Substitutions in a helical minibinder against a Megasphaera CopG family protein

A target phenylalanine, surrounded by side chains from all three binder helices, was the most distinctive residue of the site. The target was a ribbon-helix-helix protein of the CopG family from Megasphaera, and the binder was a 68-residue miniprotein. All structures and binding effects described here were computed rather than measured.

Target sequence: MSKQVTLRLDEALLKRLEERAEKEKRSKQQVIEVAIAAYLDQQAYIQAILDGMRAVTYTGDIDANRAWLSRQGFTGSDDDIREKARRDLASVIDISEKELKDISTFDLLGVAFAKMSHINKFFT

Starting binder: MTRQQQVQMLAALIRVGLRELKTMSPAEARRNIRKGRRIVERYREDFPELLRGFREALDEQERQLDAQ

Here is the predicted structure of the unmutated complex.
């Protein structure tokens, strides 16, 4: 049994919601429910990442979020995960895998953040 | 590469780096904590939730080193 919730929406946002609902042949309620579910799923995803960082920090060797990492394509040892990240980075940057092979994890993080920041600025 | 894919890769590397801090010498660990903090300062607006978590983890790792 669903419960009623009353919302006040910005007029421009409501118009976009109505247009989307009409285009998809769905009620406004259906579109809202899908959007809320997607947002809540994203928040759980972020919390799992943060929990993993805390677990490693306090214990040093935690598989608390291993199932989550595996679903994201990051499996195996810490070395396997680092190698996957190197391969993924090489596919999107002008630095060869050879140059990345001897890089420390923290320097690799610097390269990764710099590249992702550049991509986001270039495509926004 | 999507935003979620970016966060996935960065989070995986952060996890590996944080684990490696536990096995380094204190001097090397402190050098890497400084590198991590520079990353946080430089990119916090690009990945605010991820880097808030990373900063908190780095701070705790340093507290643990200081207690040794």

That phenylalanine, F113, initially met binder L10, I14, I39, Y43, F47, L50 and L51. Each candidate was built from and compared with the working design, the best binder up to that point.

The first candidate was A11->L/E20->W/L51->E. Binder A11 had touched target I49, L51 had touched F113, and E20 had formed a salt bridge with R82 and a hydrogen bond to T105. It ranked far worse. No reliable complex was predicted, so crowding, lost polar bonds and a buried charge were only possible causes.

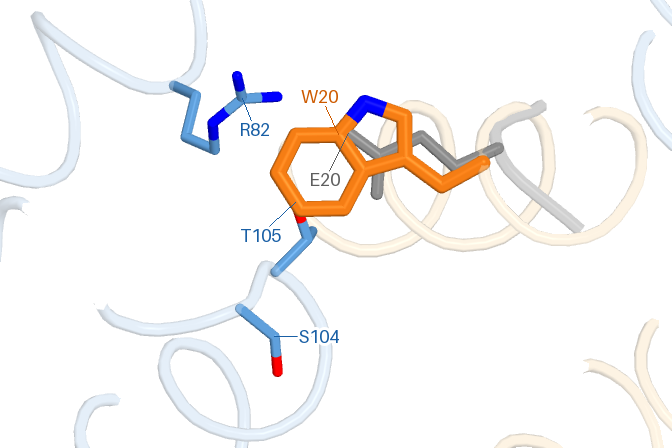
E20->W overlaid on the earlier pose near target R82 and T105, with the old side chain gray, the new one orange and target residues blue. In every panel, a dashed line is a polar contact in that particular model; the discussion ignores those that don't recur across predictions.

In A12->D/R19->L, the alanine had rested against target F74 and the arginine had paired with target D78. The modelled interface improved, and this became the working design. D12 only grazed target W68, while L19 lay against target V56, G60 and I62. Nonpolar packing may have outweighed the lost salt bridge, although neither substitution was tested alone.

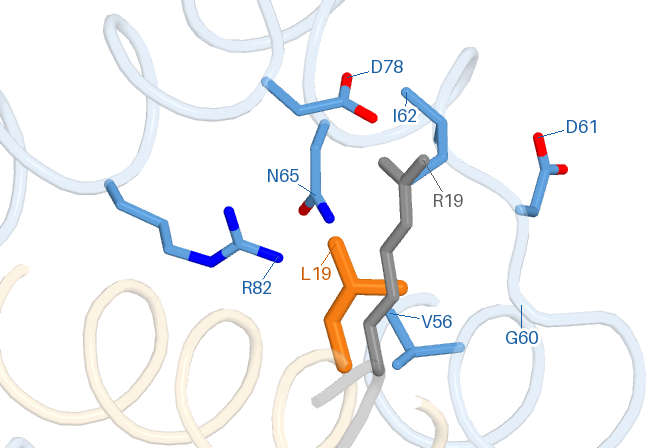
R19->L with target V56, G60, I62 and D78.

L13->K/G17->E/F47->W replaced a leucine nestled among target A85, L89, L108 and L109, a glycine skimming T105 and F106, and a phenylalanine touching F113. The candidate ranked far lower. K13 kept only target A85 and L89, E17 pressed against T105 and F106, and W47 hydrogen-bonded to S117. Placing charges in largely nonpolar surroundings was a plausible cost.

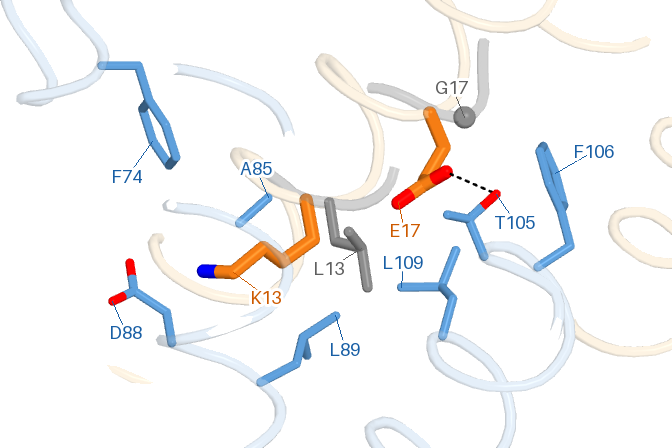
L13->K and G17->E with target A85, L89, T105 and F106.

Binder N32 and F47, which contacted target F106 and F113 respectively, changed in N32->Y/F47->V. The pair was predicted to be harmless but brought no gain and was not kept. Y32 bonded to the target backbone at T105 and F106, and V47 still reached F113. Packing lost along binder helix 1 may have offset the new bonds.

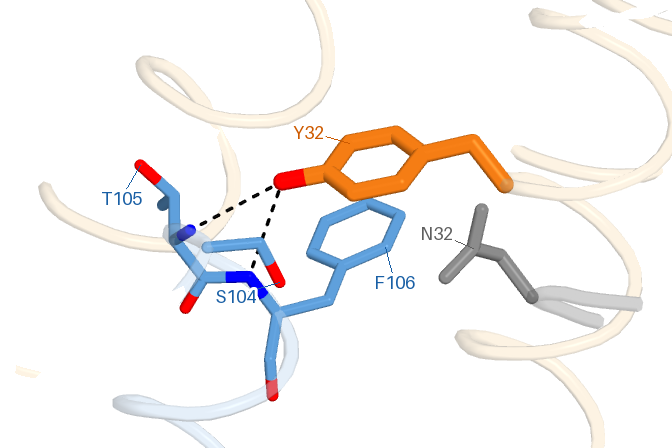
N32->Y beside target S104, T105 and F106.

Q8->E/G17->E/F47->W revisited the positions beside target F106 and F113 and also replaced Q8, which had a backbone hydrogen bond with target Y45. The modelled interface deteriorated sharply. E8 found no stable partner, E17 again met target T105 and F106, and W47 again bonded to S117. Its recurrence cast suspicion on G17->E/F47->W without separating the two.

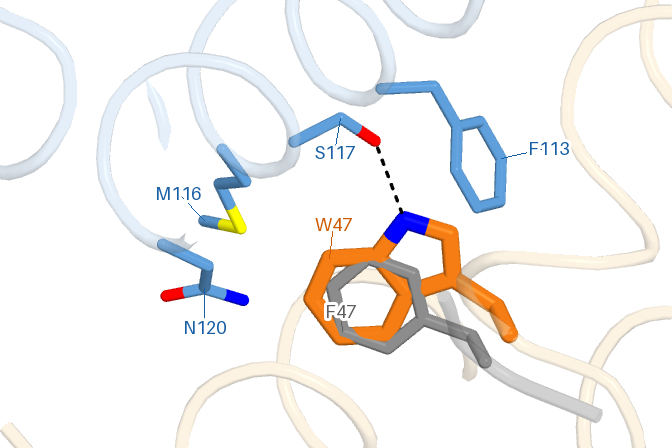
F47->W among target F113, M116, S117 and N120.

On helix 3, L50->T/E60->D altered a leucine touching target M53 and F113 and a glutamate touching T57 and Y58. The ranking was essentially unchanged, and the working design stayed. The binder shifted, leaving T50 with marginal contact and D60 bonded to the backbone of target G60. Gains and losses elsewhere apparently balanced.

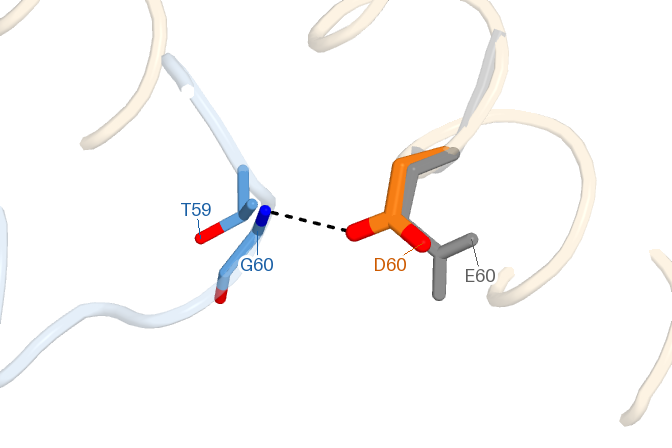
E60->D near target T59 and G60, with the old binder overlaid on the new pose.

R15->A shortened a side chain that lay against target G52 and V56. It was predicted to be helpful and was carried forward. A15 fitted against target M53, W68 and L69 and made a backbone hydrogen bond with N65, while the start of helix 1 gained contacts with target Q42 and I46. Removing the long, charged side chain probably let the helix settle more closely.

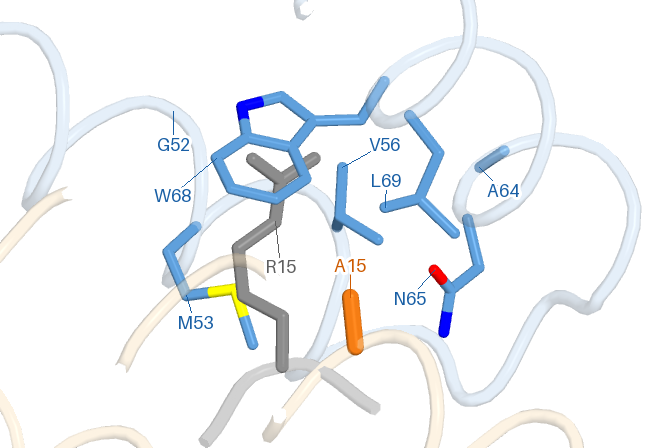
R15->A with target M53, V56, N65, W68 and L69.

L13->K was then tested alone, at the leucine facing target A85, L89, L108 and L109. This candidate was less likely to bind, by the model. K13 formed a salt bridge with target D88 but lost R86, T105 and L108, and binder R3 and V7 left target I46. The ion pair seemingly did not repay the disrupted hydrophobic packing.

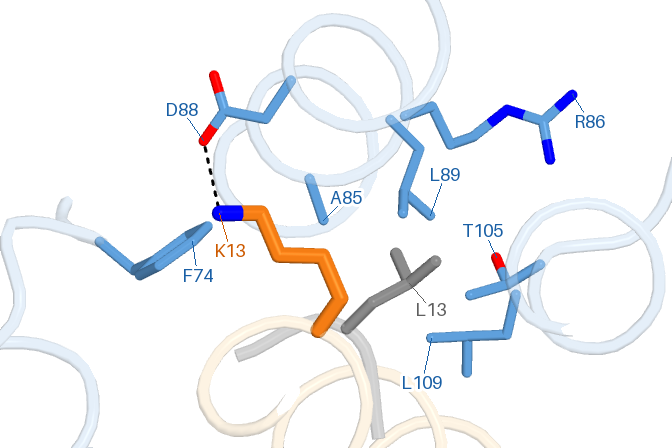
L13->K among target A85, D88, L89 and L109.

Q4->A/Q8->A trimmed two glutamines, the first lying on target Q42, Y45 and I46 and the second hydrogen-bonded to Y45 and Q72. It ranked about level and was not adopted. A4 kept the same neighbours, A8 made little contact, and binder D12 picked up a bond to target Q72, perhaps in compensation.

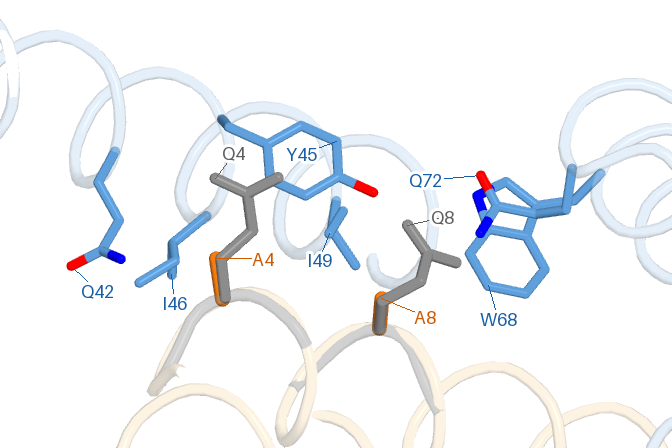
Q4->A and Q8->A with target Q42, Y45, I46 and Q72.

In M9->L/L19->Q, the methionine had touched target D88, L89 and V92, and the leucine had touched I62, N65, R66 and L69. The combination was predicted to be harmful. L9 preserved its partners, whereas Q19 traded packing on target R66 and L69 for hydrogen bonds to N65 and D78. This suggested, without isolating it, a nonpolar preference at position 19.

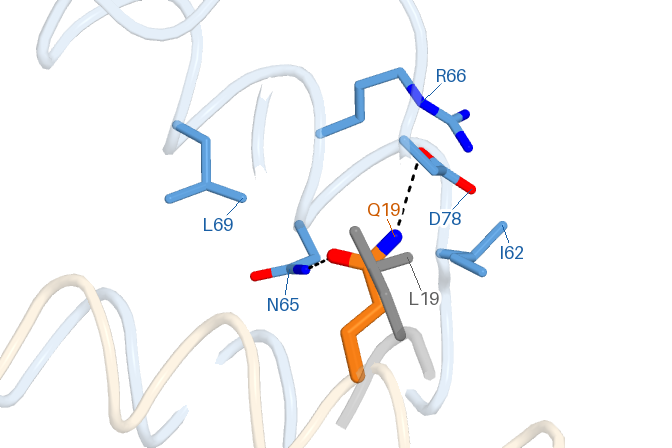
L19->Q with target I62, N65, R66, L69 and D78.

Q4->T/V7->Y/E60->T changed the glutamine on target Q42, Y45 and I46, a valine on target I46 and L50, and a glutamate now only brushing Y58 to G60. It ranked neither higher nor lower and was set aside. T4 retained target Y45, Y7 kept the valine's partners, and T60 remained peripheral, so these positions appeared tolerant.

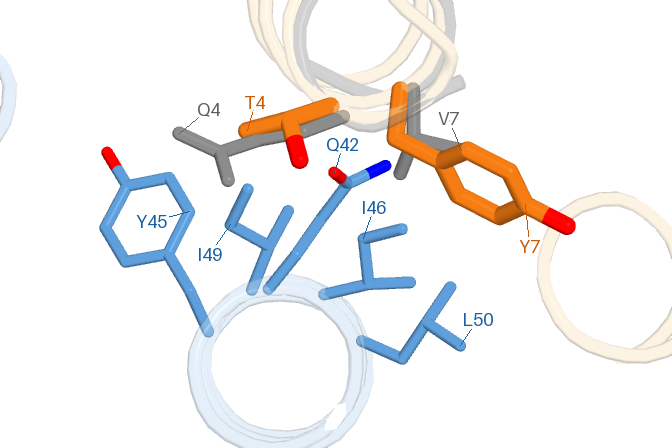
Q4->T and V7->Y beside target Y45, I46 and L50.

Next came Q8->E/L13->I/L18->I. Binder Q8 had bonded to target Y45 and Q72, L13 had occupied the patch around L89 and L109, and L18 had touched T57. The candidate ranked higher and became the working design. E8 both bonded to and packed against target Y45, the isoleucines kept most of the leucines' contacts, and binder D12 bonded to target Q72. Credit could not be divided, but E8 was evidently acceptable without E17 and W47.

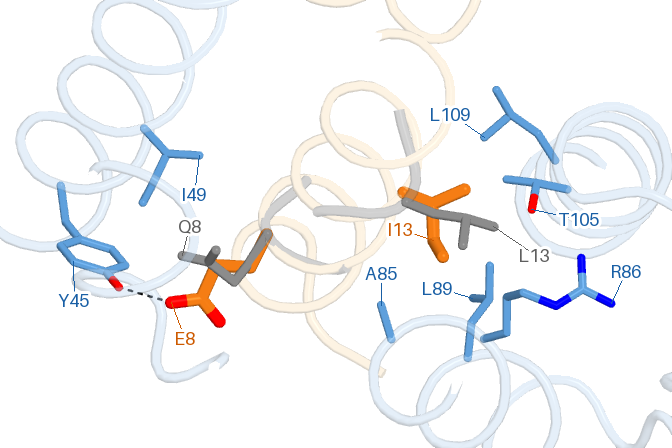
L13->I and Q8->E with target Y45, I49, A85, L89 and L109.

E8->L exchanged that glutamate, which contacted target Y45 and I49, for a nonpolar residue. The modelled interface deteriorated. L8 touched target I46 and I49 but no longer Y45. Glutamate probably suited the tyrosine better, although the earlier tolerance of alanine suggested that the hydrogen bond was not indispensable.

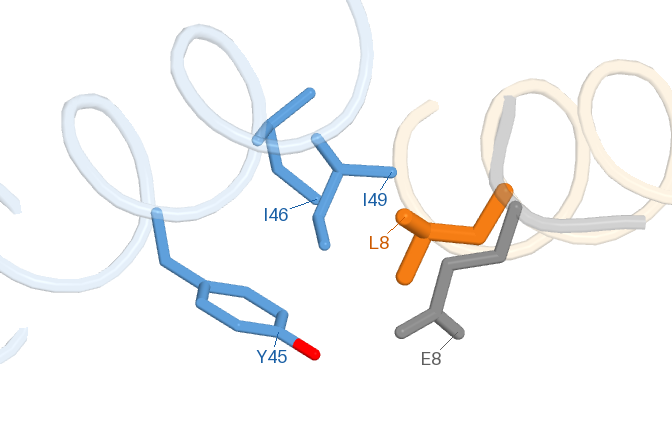
E8->L near target Y45, I46 and I49.

M9->Y/L10->F/A15->S enlarged residues that had faced target D88, L89 and V92 (M9), F113 and M116 (L10), and N65, W68 and L69 (A15). By the model, it was far less likely to bind. Both aromatic rings kept the old partners, but S15 lost target L69 and the bond with N65, and binder D12 lost its bond to Q72. The added bulk may have unseated helix 1.

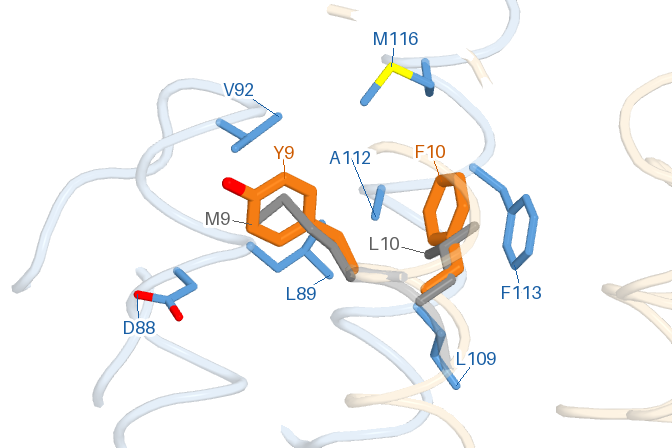
L10->F and M9->Y with target L89, V92, F113 and M116.

Q64->H replaced a glutamine that hydrogen-bonded to the backbone of target T59. It ranked lower. H64 scarcely reached T59, probably because the ring could not reproduce the bonding geometry of the flexible amide.

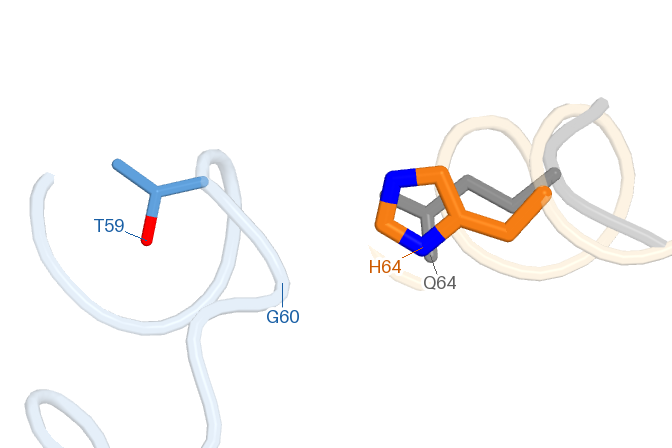
Q64->H beside target T59 and G60.

Q4->E/E49->R put an acid in place of the glutamine on target Q42, Y45 and I46. It also reversed the charge of binder E49, which had bonded to target Q47 and touched target L50 near D51. The pair was predicted to be strongly harmful. E4 lost Y45, and R49 made no lasting contact despite the nearby aspartate. Since position 4 had accepted alanine and threonine, either the new charge there or the loss of E49's contacts could have been responsible.

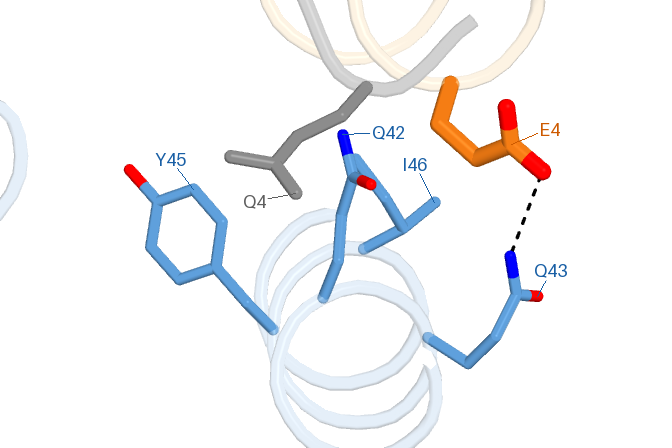
Q4->E with target Q42, Y45 and I46.

The best design overall carried Q8->E/A12->D/L13->I/R15->A/L18->I/R19->L. It ranked far better than the starting binder, and its interface was predicted with confidence.

Final binder: MTRQQQVEMLADIIAVGILELKTMSPAEARRNIRKGRRIVERYREDFPELLRGFREALDEQERQLDAQ

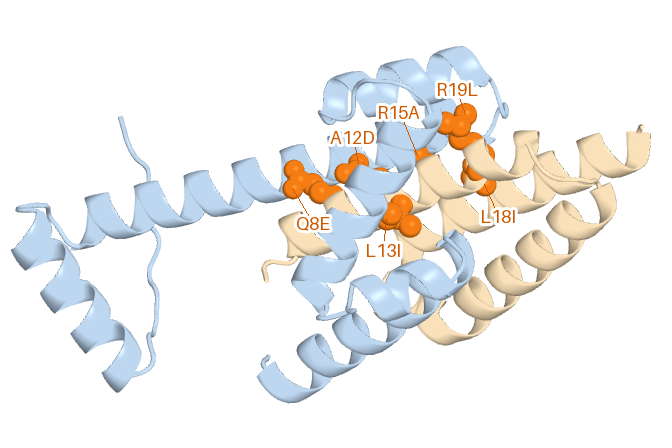
The final complex, with the target pale blue, the binder pale orange and side chains that differ from the start as orange spheres.

The predictions favored a closely seated, largely nonpolar face on helix 1: alanine at binder position 15 against target W68 and L69, leucine or isoleucine at 13 against L89 and L109, and leucine at 19 against I62. Binder L10, I39, Y43, F47, L50 and L51 enclosed target F113, while binder L21, F54 and L58 covered target F106. The favored polar residues were binder E8, D12, E20, E49 and Q64, paired respectively with target Y45, Q72, R82, Q47 and the T59 backbone. Of these, only E8 and Q64 were tested singly.

Binder positions 4, 7, 32 and 60 allowed some variation. Single substitutions argued against lysine at 13, arginine at 15, leucine at 8 and histidine at 64. On the weaker evidence of combinations, the predictions also disfavored added bulk at 9, 10 and 15, glutamine at 19, E17 with W47, E4 with R49, and L11 with W20 and E51.